User: What chemical problem does this site on a DUF2384 domain-containing protein pose for a 73-residue minibinder?

Target: MQLQSIVTTPATFGAAISDEEAGALARTTVNLFKAWNLTDLEACILLGGMSARTWARWKTGAKEGGIGRIDRDLRTRMAHLMGIHKGLRYLFTEPARGYAWIRKPNVTFGGQSALDLMLRGEISDLSAMREWLDAERGAW

Starting binder: MKEEFKREKELVRDFIKLVFGDPEDPKKSSEKERPIYISLFLRFFGDNFSPEFIEFVEEAFPSFYKKRLRRRR

Predicted starting complex, target first:
């Protein structure tokens, strides 16, 4: 009897989050990218092509209303970025070594750095890096 | 075994400090702001991490709460 898919698209995946919450998430991302010493261009690419103007507002800590909506794509990227951060903290006892490692050429990546791979700009690039780091922690 | 459990909690604390700030340093955040960072992490990223890691996050930051966040029903 069911002739159609009854897939209820959740009402707004960017379910309304407060301006205070959006500000906190933006500050979290800024702190991480400062530790990675990213250029503004690199940061925008990792965040899905975020405009330079929006990124500048995140960096200055714009008042809560200035961050805007954090949609599903951005939330997903942030989740993978947090997973990558976790992986680095597990693999590198000294945090600064992990942050420097993301720029170092790596034979496992064909001579590219981890950052070079992530800068391809797709969500799947971030998830692959997260999974690689998780596997390295468990590799024997 | 106790050492592995303690090390995991220390790694979780270190993981949180960089991006969320030191929740135990009153000069870095107000007392009212500390719970929001952990709550946001659990709400927005909890499904992307293992239940064991999330449990360690909740245990590593008792200074925000003496109690764990409510379990989902």
């Amino acid at each position: 009897m069911q002739l159609q898919s009854i897939v209820t698209t959740p009402a707004t995946f960017g379910a309304a989050i407060s301006d205070e919450e959006a500000g906190a998430l933006a500050r979290t991302t800024v702190n991480l990218f400062k530790a990675w010493n990213l250029t503004d261009l690199e940061a925008c690419i990792l965040l899905g092509g975020m405009s330079a103007r929006t990124w500048a507002r995140w960096k200055t800590g714009a008042k809560e209303g200035g961050i805007g909506r954090i949609d599903r794509d951005l939330r997903t990227r942030m989740a993978h970025l947090m997973g990558i951060h976790k992986g680095l903290r597990y693999l590198f006892t000294e945090p600064a070594r992990g942050y420097a490692w993301i720029r170092k050429p790596n034979v496992t990546f064909g001579g590219q750095s981890a950052l070079d791979l992530m800068l391809r700009g797709e969500i799947s690039d971030l998830s692959a890096m997260r999974e690689w780091l998780d596997a390295e922690r468990g590799a024997w | 075994m106790k050492e592995e459990f303690k090390r995991e909690k220390e790694l979780v604390r270190d993981f949180i400090k960089l991006v969320f700030g030191d929740p135990e340093d009153p000069k870095k955040s107000s007392e009212k702001e500390r719970p929001i960072y952990i709550s946001l992490f659990l709400r927005f990223f909890g499904d992307n991490f293992s239940p064991e890691f999330i449990e360690f996050v909740e245990e590593a930051f008792p200074s925000f709460y003496k109690k764990r966040l409510r379990r989902r029903r």

Model: The site is mostly helical and mixes greasy and charged surfaces. A binder has to cover the target's L25, L32 and M82 while accommodating its acidic E21 and basic R27, K86 and R89. All structures and outcomes here come from computational prediction, with no experimental check. Each mutant is compared with the parent, the best binder so far.

User: What happens with the binder mutations V19->H, Y37->Q and N48->H?

Model: V19 lies against target T28, L32 and H85, with a backbone hydrogen bond to N31. Y37 touches target A24 and hydrogen-bonds to R27, while N48 meets A79. The mutant comes out behind in the prediction, with no reliable pose. Losing nonpolar surface at 19 and 37 may be responsible.

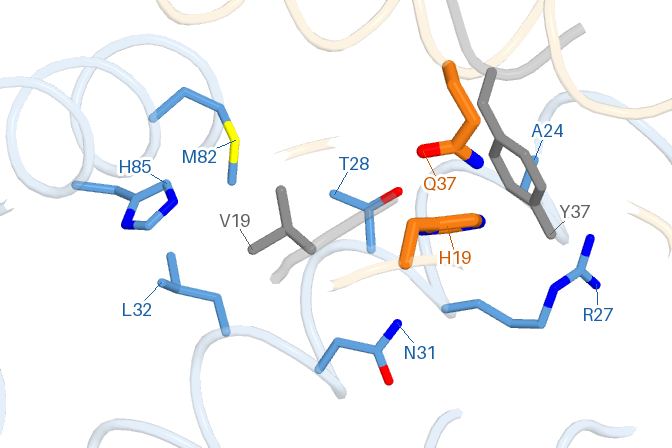
V19->H and Y37->Q are overlaid on the parent's pose near target R27 and N31, with old side chains gray, new ones orange and target residues blue. These views use one predicted model apiece and draw its polar contacts as dashes; the text counts only contacts that most of the models share.

User: And L11->V with L40->W?

Model: L11 rests on target Y90, and L40 on E21 and L25. The pair is predicted to diminish binding. The binder shifts, V11 only grazes target K86 and R89, and W40 keeps E21 but loses L25. Valine may be too short and tryptophan too bulky.

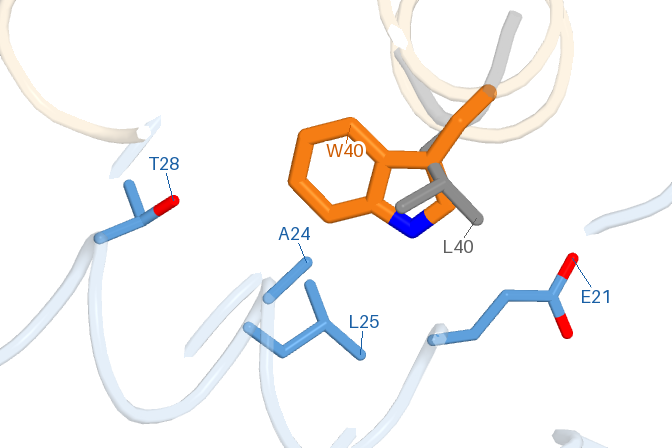
L40->W is shown with target E21, A24, L25 and T28.

User: How about three neighbors, L18->Y, V19->I and F20->L?

Model: L18 contacts target A35, H85 and Y99, while V19 and F20 share T28. This mutant is far inferior by the score, and the model cannot place it with confidence. Larger side chains at 18 and 19 could crowd the first helix against the target.

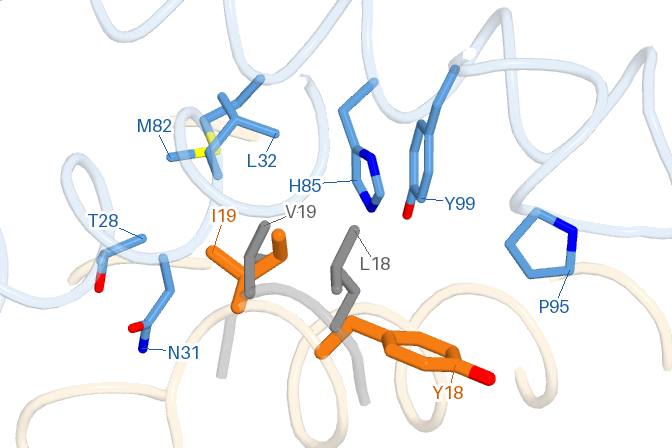
L18->Y and V19->I appear near target T28, L32, H85 and Y99.

User: What do E8->K and L18->F do?

Model: E8 just brushes target Y90 and R137, and L18 sits against A35, H85 and Y99. Predicted binding falls sharply, and no dependable pose emerges. The ring may fit poorly, or lysine may be unwelcome near the target's arginine.

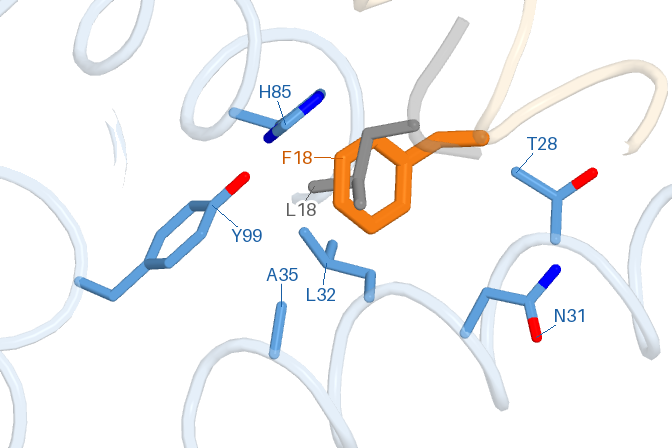
L18->F is drawn among target L32, A35, H85 and Y99.

User: Suppose the mutations are E8->Q, F44->L and F49->L.

Model: E8 is peripheral, but F44 covers target I17, L25 and R75, and F49 covers M82, G83 and K86. The mutant comes out about level, so the parent stays. In a shifted pose, L44 meets target F13 and M82 and its backbone bonds to K86, while Q8 and L49 make no lasting contact. Gains and losses may cancel.

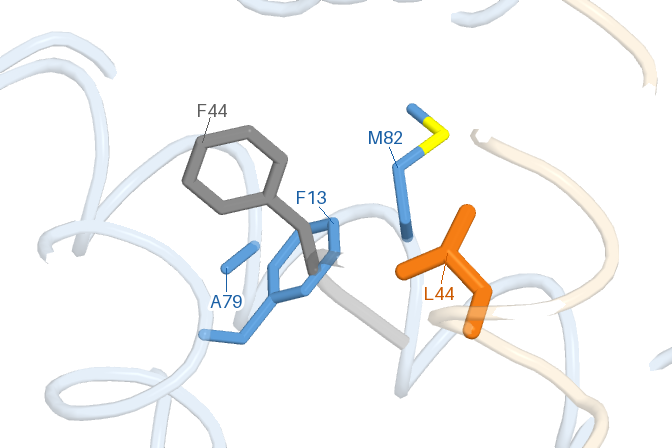
F44->L is shown by target F13, A79 and M82, with the parent overlaid on the new pose.

User: What about R43->F, F44->H and F49->Y?

Model: R43 forms a salt bridge with target E21, and the two phenylalanines cover the patches around L25 and M82. By the score, this mutant is inferior. The binder moves, putting F43 on target T9, P10 and A79 and H44 on M82 and K86, with Y49 disengaged. Giving up the salt bridge is a plausible cost.

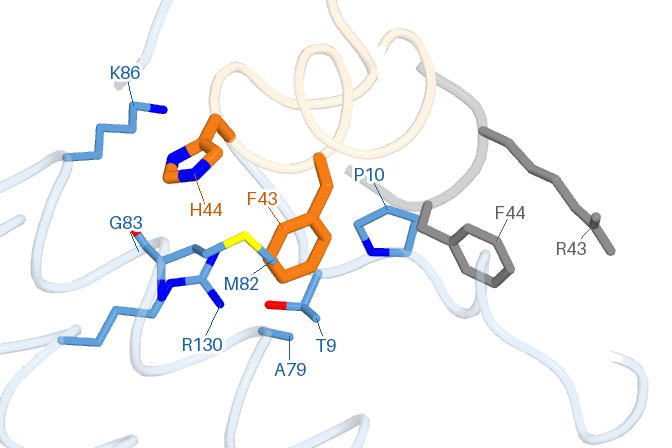
R43->F and F44->H appear near target P10, A79, M82 and K86, with the parent overlaid on the new pose.

User: How do D14->S, F15->M and L40->H fare?

Model: D14 pairs with target R89, F15 lies against H85 and K86, and L40 touches E21 and L25. The mutant comes out far behind in the prediction, without a trustworthy pose. Removing a charge pair and altering two hydrophobic contacts at once may be too much.

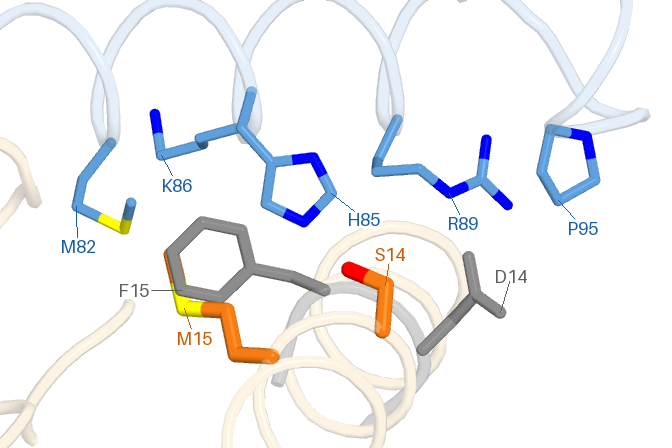
D14->S and F15->M are overlaid on the parent's pose near target H85, K86 and R89.

User: And D14->V with L18->I?

Model: These residues supply the salt bridge to target R89 and the packing around H85. The change is predicted to diminish binding greatly, and the pose is uncertain. Valine cannot pair with arginine, and both replacements branch close to the backbone, which helices tend to dislike.

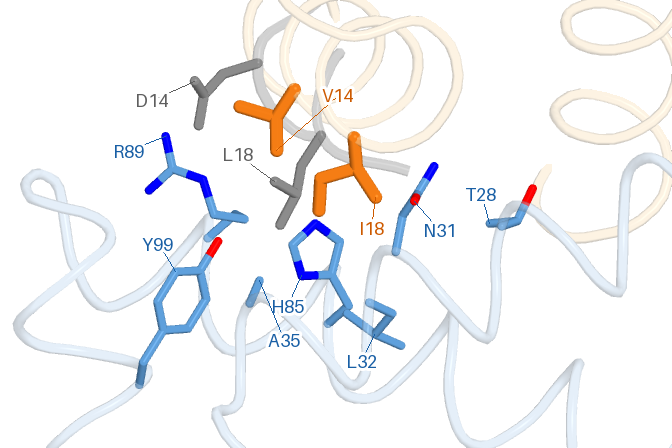
D14->V and L18->I are shown with target L32, H85, R89 and Y99.

User: What comes of R7->K, R43->K and F44->L?

Model: R7 skims target Y90, R43 pairs with E21, and F44 covers I17, L25 and R75. The combination is predicted to boost binding and becomes the parent. In a shifted pose, K7 packs against target Y90 and bonds to its backbone. K43 keeps the E21 salt bridge and adds a hydrogen bond to the A16 backbone, while L44 nestles among F13, L25, A79 and M82. Elsewhere, binder D14 gains a hydrogen bond to target H85, and binder S39 one to E21. Since F44->L also appeared in a level mutant, the lysines may matter, though neither is tested alone.

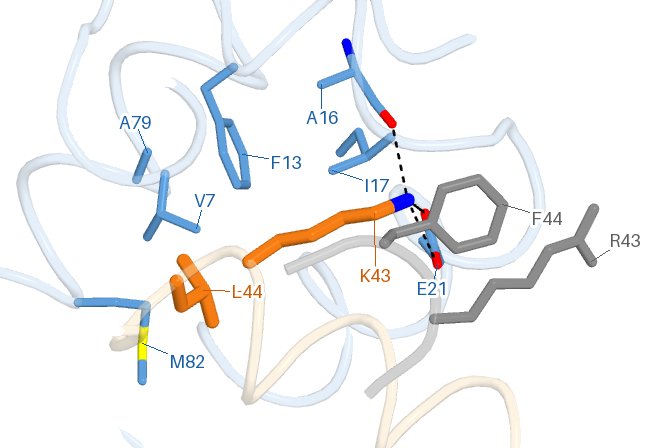
R43->K and F44->L appear near target F13, A16, E21 and M82, with the previous parent overlaid on the new pose.

User: On that parent, what do D14->N, E33->R and L40->A do?

Model: D14 engages target H85 and R89, E33 grazes R27, and L40 now rests on A24 and L25. This mutant comes out behind in the prediction. The pose shifts, N14 hardly reaches its partners, R33 makes no stable contact, and A40 touches target E21 and L25. Asparagine resembles aspartate in shape, which suggests that the charge counts.

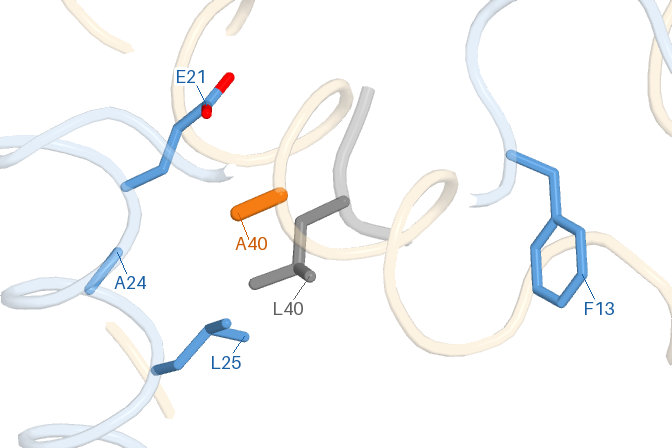
L40->A is drawn with target F13, E21, A24 and L25.

User: What about L18->E and L40->I?

Model: L18 now lies against target T28, N31 and L32, and L40 against A24 and L25. The mutant is much inferior by the score and has no convincing pose. Burying a carboxylate beside target L32 would probably be costly, though isoleucine may contribute too.

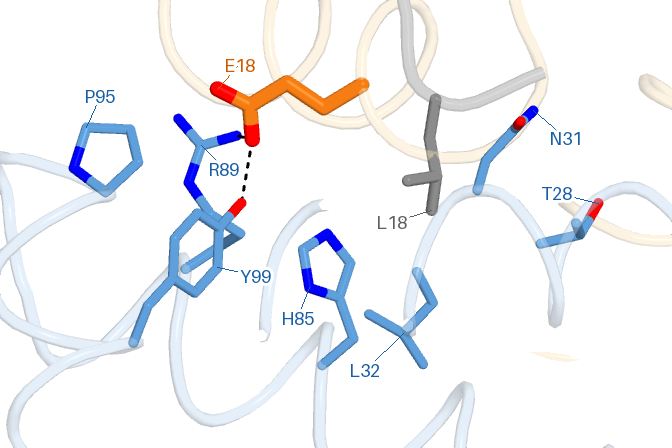
L18->E is shown near target T28, N31, L32 and H85.

User: And F15->V with S39->N?

Model: F15 touches target T28, and S39 hydrogen-bonds to E21. Together the mutations are predicted to diminish binding. V15 loses steady contact and N39 only brushes target E21, so either the lost reach or the lost hydrogen bond could explain it.

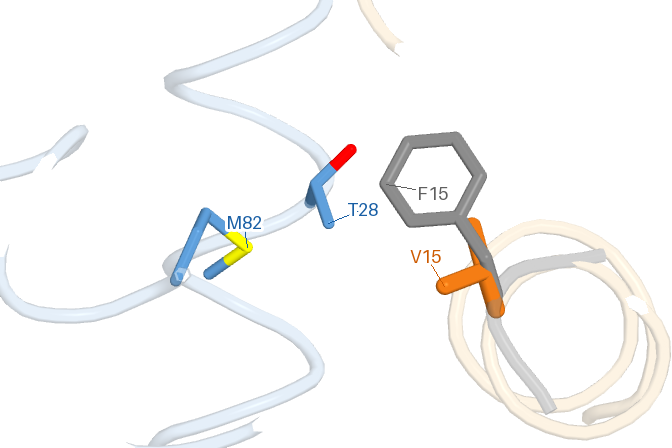
F15->V appears with target T28 and M82.

User: Do M1->S and F49->L make a difference?

Model: Neither loop residue holds a steady target contact in this parent. The mutant comes out ahead in the prediction, and both mutations are carried forward. S1 stays free and L49 only grazes target Q4 and S5, so the contacts do not explain the gain.

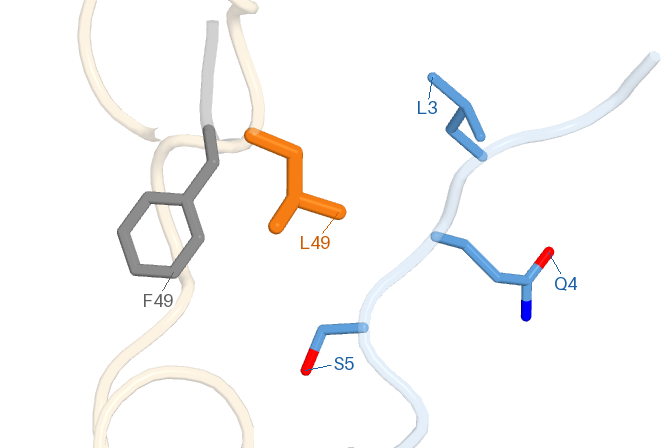
F49->L is drawn near target L3, Q4 and S5.

User: How about F15->L, E33->L and K43->M?

Model: F15 meets target T28, E33 skims R27, and K43 touches I6 while bonding to E21 and the A16 backbone. The prediction puts this mutant far behind, with no reliable placement. Methionine lacks the ammonium group those bonds need, and leucine may not replace the ring at 15.

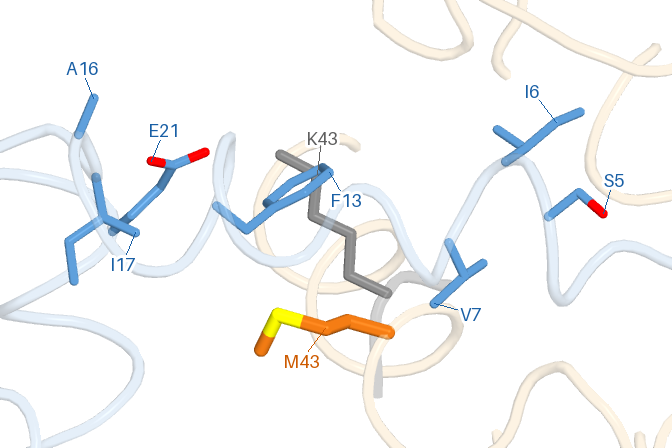
K43->M is shown among target I6, A16, I17 and E21.

User: What happens with V19->G, P26->L and N48->S?

Model: V19 now contributes just a backbone hydrogen bond to target N31, and P26 and N48 have no lasting contacts. Superior by the score, this mutant becomes the parent. G19 keeps the bond, L26 stays off the target, and S48 brushes K86. As the pose shifts, binder L11 gains contact with target R89 and binder K7 bonds to its backbone, despite the like charges. Glycine may give the helix room to settle, consistent with the poorer mutants carrying histidine or isoleucine there, but its effect is not isolated.

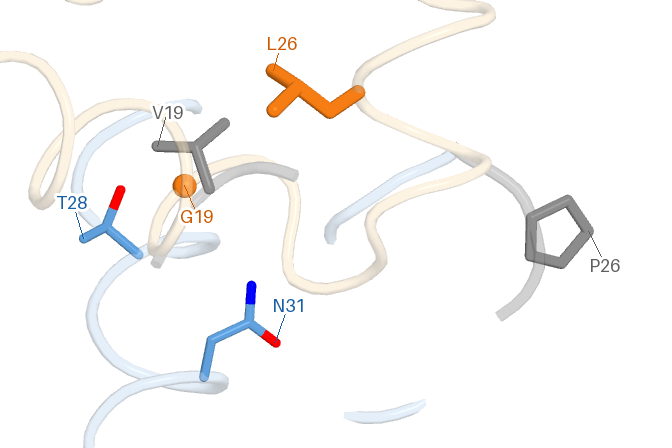
V19->G and P26->L appear with target T28 and N31.

User: And E10->D, L18->F and K66->L?

Model: E10 grazes target R89, L18 packs against T28, N31, L32 and H85, and K66 has no steady partner. The set is predicted to diminish binding severely. D10 and L66 change little at the interface, and F18 keeps leucine's contacts while adding target A35. Binder L11 loses target Y90, however, and K7 moves its bond from the R89 backbone to that of Y90. The ring may disturb the helix's seating, though the contacts hardly explain so large a drop.

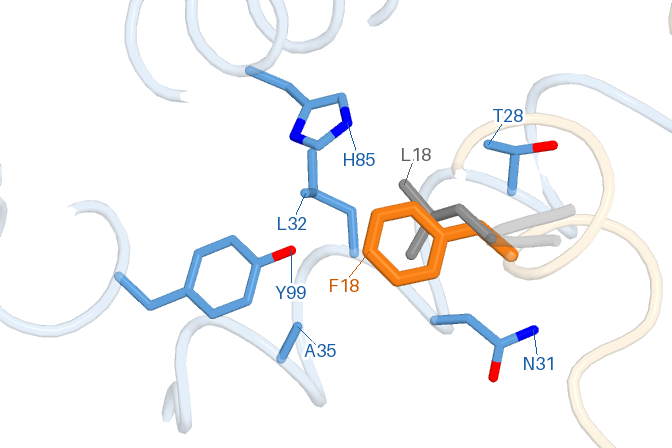
L18->F is drawn among target T28, N31, L32, A35 and H85.

User: Which design is best overall?

Model: The parent carrying M1->S, R7->K, V19->G, P26->L, R43->K, F44->L, N48->S and F49->L. It comes out far ahead of the start in the prediction, with a confidently modelled interface.

Its sequence: SKEEFKKEKELVRDFIKLGFGDPEDLKKSSEKERPIYISLFLKLFGDSLSPEFIEFVEEAFPSFYKKRLRRRR

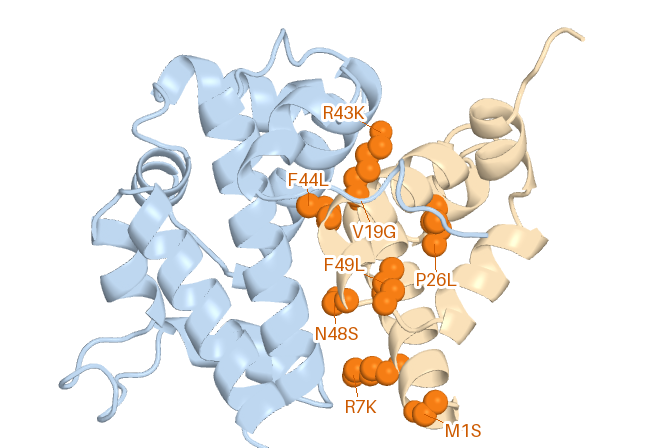
The whole final complex shows the target in pale blue and the binder in pale orange, with side chains that differ from the start as orange spheres.

User: So what does this target want from a binder?

Model: The predictions favor two helices that combine hydrophobic packing with matched charges, although mutations always came in groups, so single-position preferences are inferences.

On the first helix, they favor lysine at 7 and leucine at 11 against target R89 and Y90, aspartate at 14 for H85 and R89, and phenylalanine at 15 against T28 and M82. Leucine suits 18, beside target L32, where every mutant with a replacement fell far behind. Position 19 appears to need only its backbone.

On the third helix, they favor serine at 39 and lysine at 43 for target E21, with leucines at 40 and 44 over the patch formed by F13, L25 and M82. Binder Y37 bonds to target R27, and binder F45 covers M82, G83 and K86.

The changes to avoid, on these predictions, are neutralizing 14 or 43, shrinking 11 or 15, enlarging 19, and trading leucine at 18 or 40 for anything aromatic, polar or differently shaped.